# Mutating a nanobody against TsaE

The target is the bacterial tRNA threonylcarbamoyladenosine biosynthesis protein TsaE: MSTKKKLNLPQEFLTSSPEETYLLAKKFVRHFLAKREASAKKRGATLICLEGELGSGKTVFVQGLADGLGVKERILSPTFVIFKKFKLAGLKGTKKEKKGLVKWENFYHFDCYRINEPAELLALGFENIIVFPGNIVCLEWPQKIKKILSGEVFWLKFEIVGKNKRKIFFSKKFF

The starting nanobody, numbered sequentially along its chain, is: DVQLQASGGGSVQAGGSLRLSCVASQNVFDGLLAGWYRQVPGSQRERVALILGGTIFYAGSVEGRFTISRDNAKNSIYLQMNNLKPEDSAVYYCRAYKGRDYWGQGTQVTVSS

The two are predicted to dock like this:
Amino acid sequence: MSTKKKLNLPQEFLTSSPEETYLLAKKFVRHFLAKREASAKKRGATLICLEGELGSGKTVFVQGLADGLGVKERILSPTFVIFKKFKLAGLKGTKKEKKGLVKWENFYHFDCYRINEPAELLALGFENIIVFPGNIVCLEWPQKIKKILSGEVFWLKFEIVGKNKRKIFFSKKFF
Amino acid sequence: DVQLQASGGGSVQAGGSLRLSCVASQNVFDGLLAGWYRQVPGSQRERVALILGGTIFYAGSVEGRFTISRDNAKNSIYLQMNNLKPEDSAVYYCRAYKGRDYWGQGTQVTVSS
Repeated sequence: MSTKKKLNLPQEFLTSSPEETYLLAKKFVRHFLAKREASAKKRGATLICLEGELGSGKTVFVQGLADGLGVKERILSPTFVIFKKFKLAGLKGTKKEKKGLVKWENFYHFDCYRINEPAELLALGFENIIVFPGNIVCLEWPQKIKKILSGEVFWLKFEIVGKNKRKIFFSKKFF
Repeated sequence: DVQLQASGGGSVQAGGSLRLSCVASQNVFDGLLAGWYRQVPGSQRERVALILGGTIFYAGSVEGRFTISRDNAKNSIYLQMNNLKPEDSAVYYCRAYKGRDYWGQGTQVTVSS
């Protein structure tokens, strides 16, 4: 399967294994994050929202994102602590800083499953996290906090369509 | 080079009211974040009232007493502060985020017993 198309949004993907979901996330990094232009300096953090049921592949996708970003630490869903922060040294296979591109500094992994009110994220400093353009913020269960989202976000919807098969719909949403 | 100018602070007795204003040289209050923070010397700056996305949030200690408002035509946000208490004494800073993070210079509020 060497004829895969470019990633253009919106777009739907079928994966037949956790490894395919993992590799799709690494492709997402290469296509959308490694070449993101700093000319959008008015933009805050890059938000990647993962909507889907338990077991739909969201955490596997986060593991692939983290690998693509060069994170060495083990990735587990931070359901009880709400989020984890990982410092970025540079994108895998690229120079630490490229002219005209965003300098990525931190990867945040949020799990909003246990959030009852969006105000709970403010206690964690969320408003400071989402205003910094060097941050990539990945959010599981983003529907819990839609009221405090603003601007352009990547919105990925995960569906279980078979034992090892997942459907992942990539889109952008504007709030 | 957007500048935020906070004003309306002053001295008032407990139970009194003040209205803070923050005027921007360009409208930046229609972006992701607009709000008011306060700081007592030696403490961390704390959130008082915030418009984030389409939602307004208040610190629990001021809810029901303070009201944030926004007037995009005047490039301004306001903080109406009623039933003031001595613990509300602080420097109040306005903030906006629209592509960049902007902070006002602060205005002192002093509430005496």

All structures and outcomes here are computed predictions, and experiments might show something different.

## L32Y, T55Y and D101Q

What is the expected effect of L32Y, T55Y and D101Q on binding?

Result: They are expected to diminish it, so the starting design remains the template, the best design so far.

In the template, L32 of CDR1 rests against target I130 and S150, T55 of CDR2 grazes target K147, and D101 of CDR3 has no lasting contact. The mutant cannot be placed reliably on the target, so contacts do not reveal which mutation is responsible.

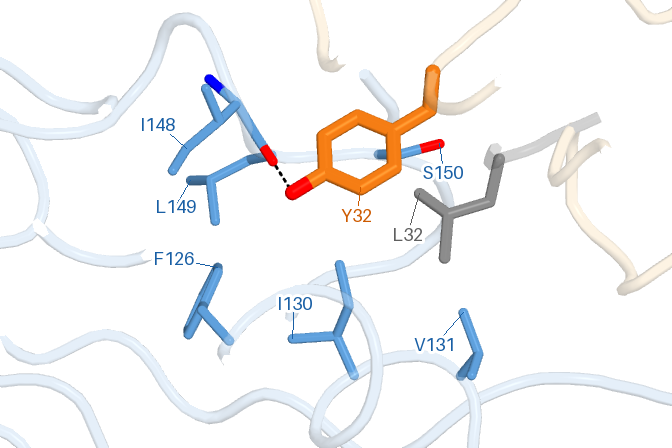
L32Y near target I130, V131, I148 and S150, with the old side chain gray, the new one orange and target residues blue. Only one of the repeated predictions is pictured each time, with dashes for its possible hydrogen bonds; some don't hold up in repeat predictions, and the text doesn't count them.

## L50Y and G99R

Do L50Y and G99R enhance binding?

Result: No, predicted binding falls sharply.

The binder's L50, in CDR2, lies against target L122 and E127, while G99, in CDR3, skims the target's K41–R43 loop. No dependable binding mode emerges for the mutant. Tyrosine may crowd the leucine's space, or arginine may be repelled by that positively charged loop.

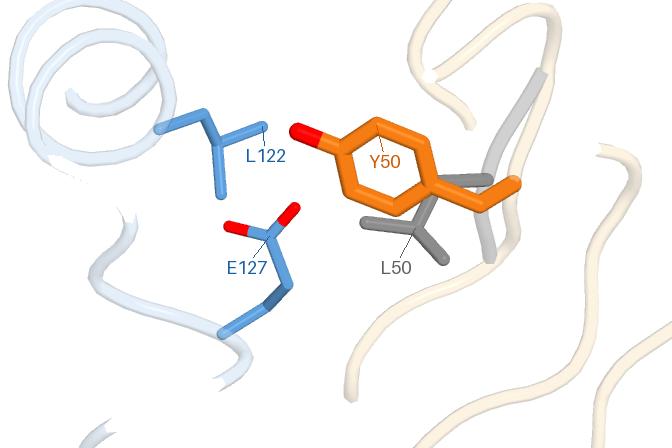
L50Y laid onto the template's pose, beside target L122 and E127.

## L52I and R95L

Do L52I and R95L loosen the binder's hold?

Result: No, the predicted hold is about the same, and the template stays.

The binder sits differently, however. In CDR2, L52 touched target I148, whereas I52 meets target E120, A123 and L124. In CDR3, R95 hydrogen-bonded to target N128, whereas L95, unable to make that bond, lies against target F80 and V81. The tie therefore says little about how either mutation suits the original site.

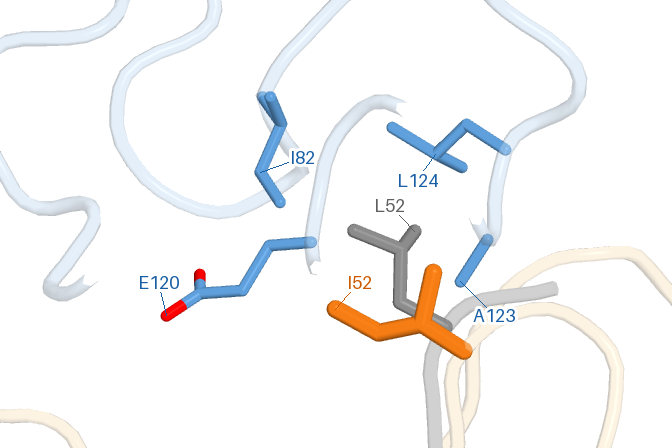
L52I with the old binder laid onto the new pose, near target I82, E120, A123 and L124.

## L50E and R95Q

How does binding shift, if at all, with L50E and R95Q?

Result: It is predicted to shift far downward.

The mutant's position is uncertain. In the template's arrangement, E50 would put a negative charge beside target E127 and the nonpolar L122. Glutamine at binder position 95 is shorter than arginine and might not reach target N128. Either could account for the loss.

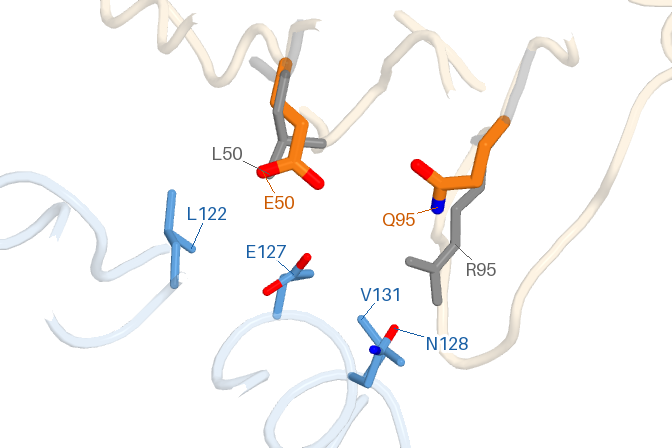
L50E and R95Q laid onto the template's pose, near target L122, E127, N128 and V131.

## L32I and L33V

What should L32I and L33V do to binding?

Result: They are expected to have essentially no effect, and neither is kept.

The binder's I32 retains target I130 and trades S150 for V131. Its CDR1 neighbor V33 leaves target E127 for V131 too. Both side chains remain nonpolar, and the contacts gained seem to balance those lost.

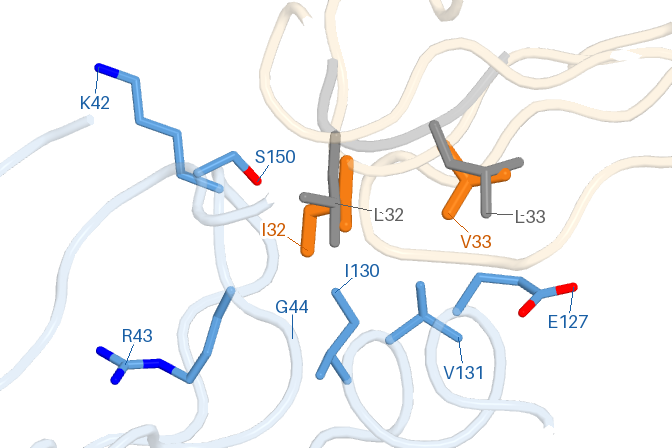
L32I and L33V near target E127, I130, V131 and S150.

## L33F and Y97E

Does combining L33F with Y97E improve binding?

Result: No, it greatly reduces predicted binding.

In the template, L33 touches target E127, and Y97 of CDR3 leans on target G44 and V131. The mutant has no trustworthy placement. Glutamate is a poor substitute for a ring against valine, and phenylalanine may be too bulky at position 33.

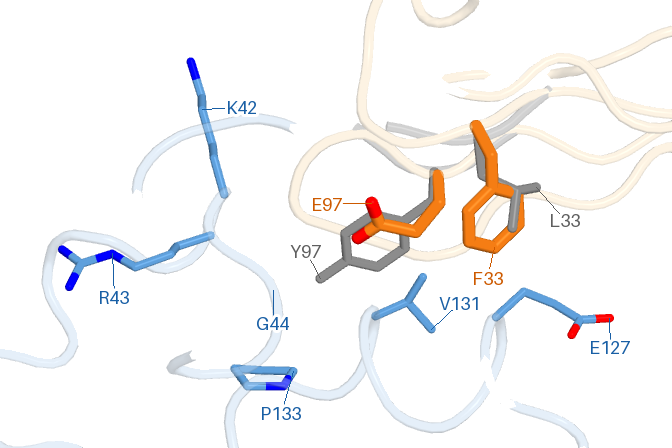
Y97E and L33F laid onto the template's pose, near target G44, E127 and V131.

## L33Y and Y97E

Do L33Y and Y97E weaken the binder's grip?

Result: Yes, the modelled grip is much weaker.

Tyrosine offers a hydroxyl that could bond to target E127, yet the placement is again unresolved. This mutant and the previous one share both Y97E and a ring at binder position 33, so the two causes cannot be separated.

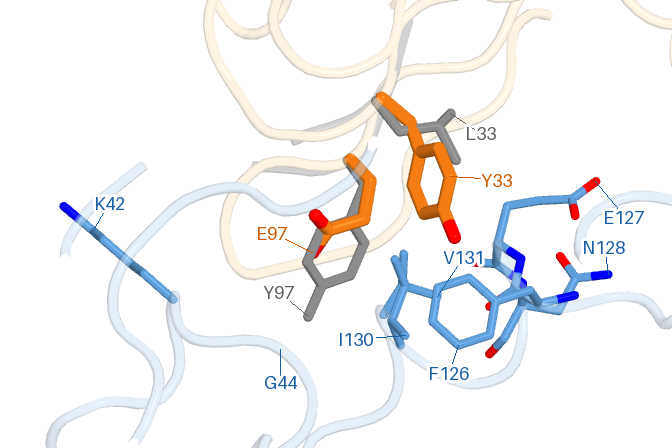
Y97E and L33Y laid onto the template's pose, near target G44, E127, I130 and V131.

## R95Q and G99L

Which way, if any, does binding move with R95Q and G99L?

Result: The prediction moves steeply downward.

No clear complex forms in the model. R95Q has now appeared in two poor mutants, suggesting that the arginine's bond to target N128 matters. But leucine at binder position 99 also removes glycine's flexibility and adds a greasy group near the target's charged K41–R43 loop.

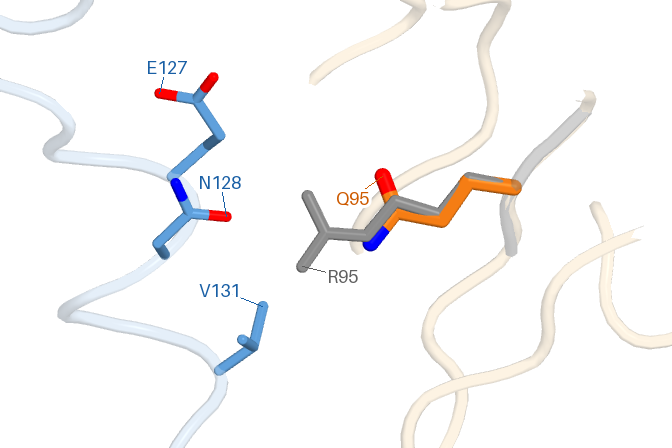
R95Q laid onto the template's pose, near target E127, N128 and V131.

## A34V, T55Y and G99E

How are A34V, T55Y and G99E expected to affect binding?

Result: They are expected to enhance it, and this mutant becomes the template.

Where T55 only brushed target K147, Y55 spreads across target P118, L122, K147 and I148 and hydrogen-bonds to the backbone of A119. Tyrosine suits a nonpolar patch with a polar edge. The backbones of binder G54 and Y55 also bond to that of target K147, and binder L52 gains target I130.

The binder's E99 settles against target K42, a favorable match of charges, while CDR1 position 34 makes no steady contact before or after. Y55 looks like the main contributor, but it is not tested alone, and it also appeared in the weaker first mutant.

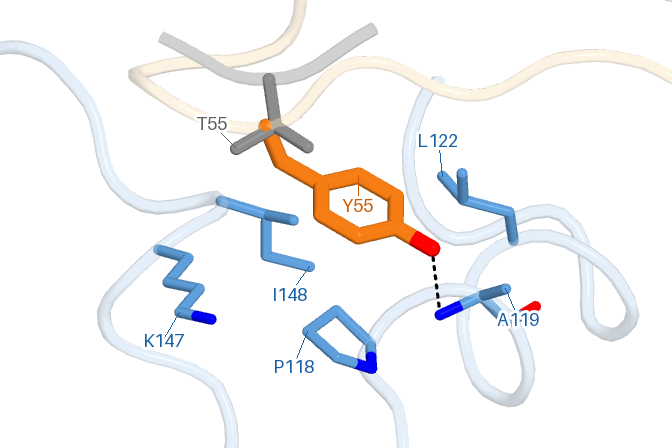
T55Y among target P118, A119, L122, K147 and I148.

## L32N, L52I and Y55N

Do L32N, L52I and Y55N strengthen binding?

Result: No, they reduce predicted binding.

The binder's N55 keeps only target K147, giving up the tyrosine's broad coverage and hydrogen bonds. I52 retains target I148 but loses I130. N32 stays against target S150 and adds a bond to the backbone of target F175.

Elsewhere, binder F57 gains target I148 and D101 gains V131, but L33 loses target E127, and G54 and Y97 lose their bonds to the target's backbone. The additions apparently cannot offset so much loss.

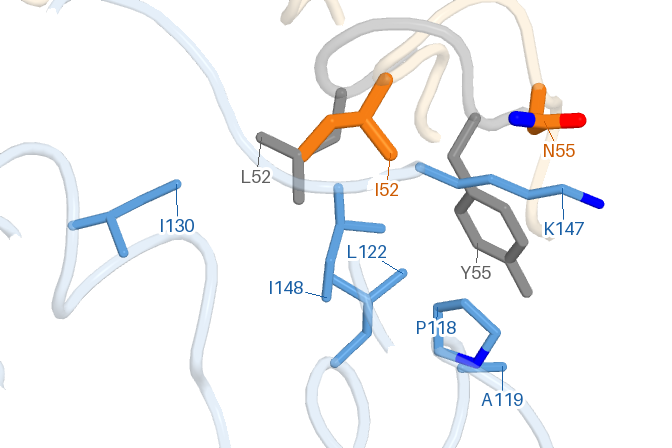
Y55N and L52I near target P118, L122, I130, K147 and I148.

## L50N and Y55S

Is the hold reduced by L50N and Y55S?

Result: Yes, the predicted hold is greatly reduced.

In the template, binder L50 and Y55 both contact target L122. Small polar replacements would leave that leucine poorly covered, which may be why the mutant finds no convincing position.

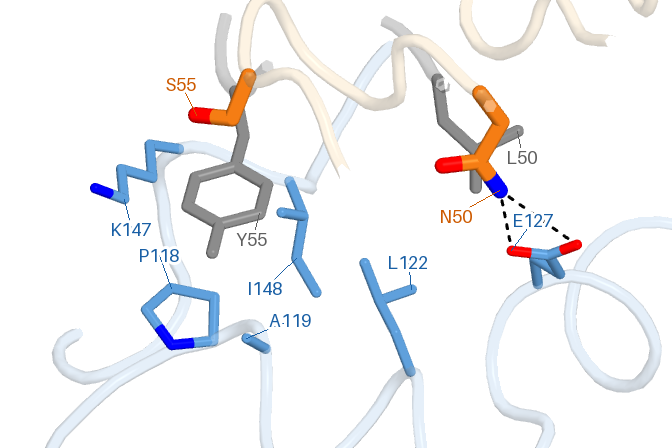
Y55S and L50N near target P118, L122, E127 and I148.

## Y55F and R95N

Does binding shift with Y55F and R95N?

Result: Yes, the computed shift is strongly downward.

The binder's F55 keeps the ring but lacks the hydroxyl that probably bonds to the backbone of target A119. Its N95 may be too short to reach target N128. With the placement in doubt, the loss cannot be assigned to either.

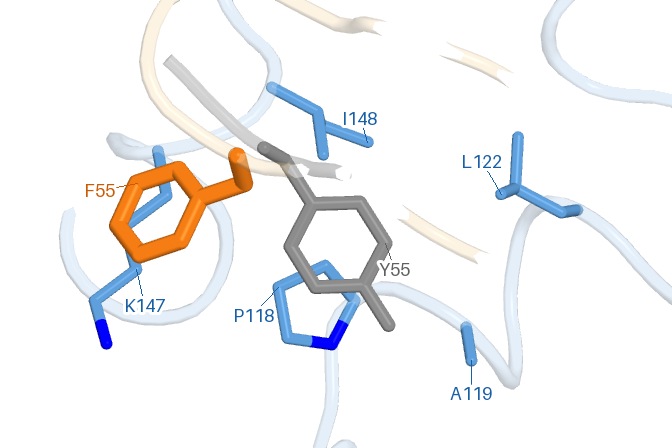
Y55F laid onto the template's pose, near target P118, A119, L122 and I148.

## L32F and R95Y

What effect on binding is expected from L32F and R95Y?

Result: Binding is expected to diminish greatly.

In this template, L32 touches target S150 and R95 bonds to target N128. The mutant yields no reliable contacts to compare. Since replacing R95 repeatedly accompanies large losses, this is weak evidence against a ring at binder position 32.

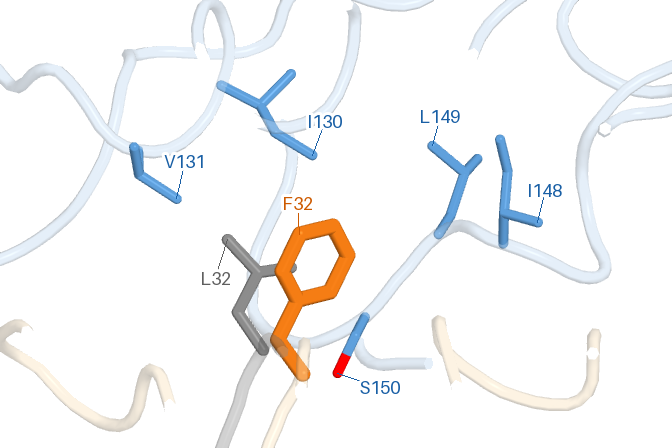
L32F near target I130, V131, I148 and S150.

## L32Y and L52I

Is binding enhanced by L32Y and L52I?

Result: Yes, predicted binding improves greatly, making this the new template.

Y32 extends the old contact with target S150 to I130 and V131 and hydrogen-bonds to the backbone of target I148. Again a tyrosine covers nonpolar surface while finding a polar partner. I52 keeps target I148 and swaps I130 for L122. The gain comes even though binder L50 loses target L122, and G54 and Y55 lose their backbone bonds to target K147.

Both mutations appeared earlier in mutants that brought no improvement, so their value seems to depend on the surrounding residues.

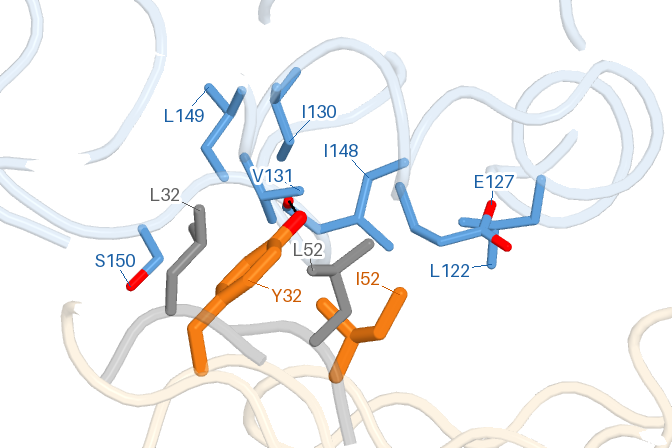
L32Y and L52I near target L122, I130, V131, I148 and S150.

## G53R and D101Q

Do G53R and D101Q lessen the hold on the target?

Result: No, the predicted hold becomes firmer, and both are kept.

Neither binder position had a steady contact before. R53, in CDR2, now hydrogen-bonds to the backbones of target K146 and L149 and lies against target F175. Arginine's long side chain is well suited to reaching exposed backbone carbonyls. Q101 sheds a negative charge but only grazes target V131, so R53 is the likelier contributor.

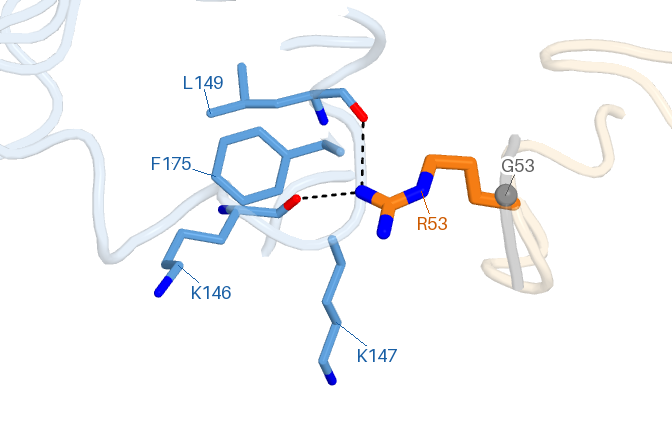
G53R near target K146, K147, L149 and F175.

## What TsaE wants from a binder

The best design overall carries L32Y, A34V, L52I, G53R, T55Y, G99E and D101Q, and is predicted to bind far better than the start, with a confidently modelled interface.

Its sequence is: DVQLQASGGGSVQAGGSLRLSCVASQNVFDGYLVGWYRQVPGSQRERVALIIRGYIFYAGSVEGRFTISRDNAKNSIYLQMNNLKPEDSAVYYCRAYKERQYWGQGTQVTVSS

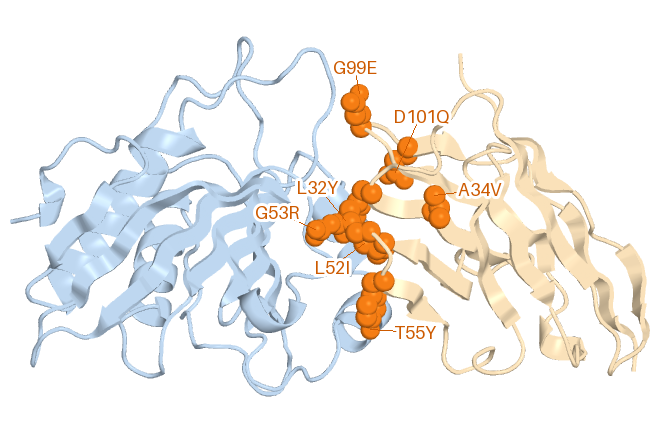
The final complex, with the target pale blue, the binder pale orange and side chains that differ from the start as orange spheres.

The predictions favor covering the target's nonpolar helical residues while bonding to nearby backbone. Tyrosines do both at binder position 55, over target P118 and L122, and at position 32, over target I130 and V131. Nonpolar I52 and F57 add cover around target L122, Y97 covers target V131, and a long hydrogen-bond donor at position 53 reaches the target's K146–L149 loop.

They also favor polar partners for target E127 and N128. The binder's framework R47 forms a salt bridge with E127, Y37 hydrogen-bonds to it, and R95 bonds to N128.

The modelled losses argue against small polar residues at binder position 55, rings at 33, glutamate at 97, and replacing L50 or R95. Every mutation was tested alongside others, so these preferences are inferences, best rechecked in each new template.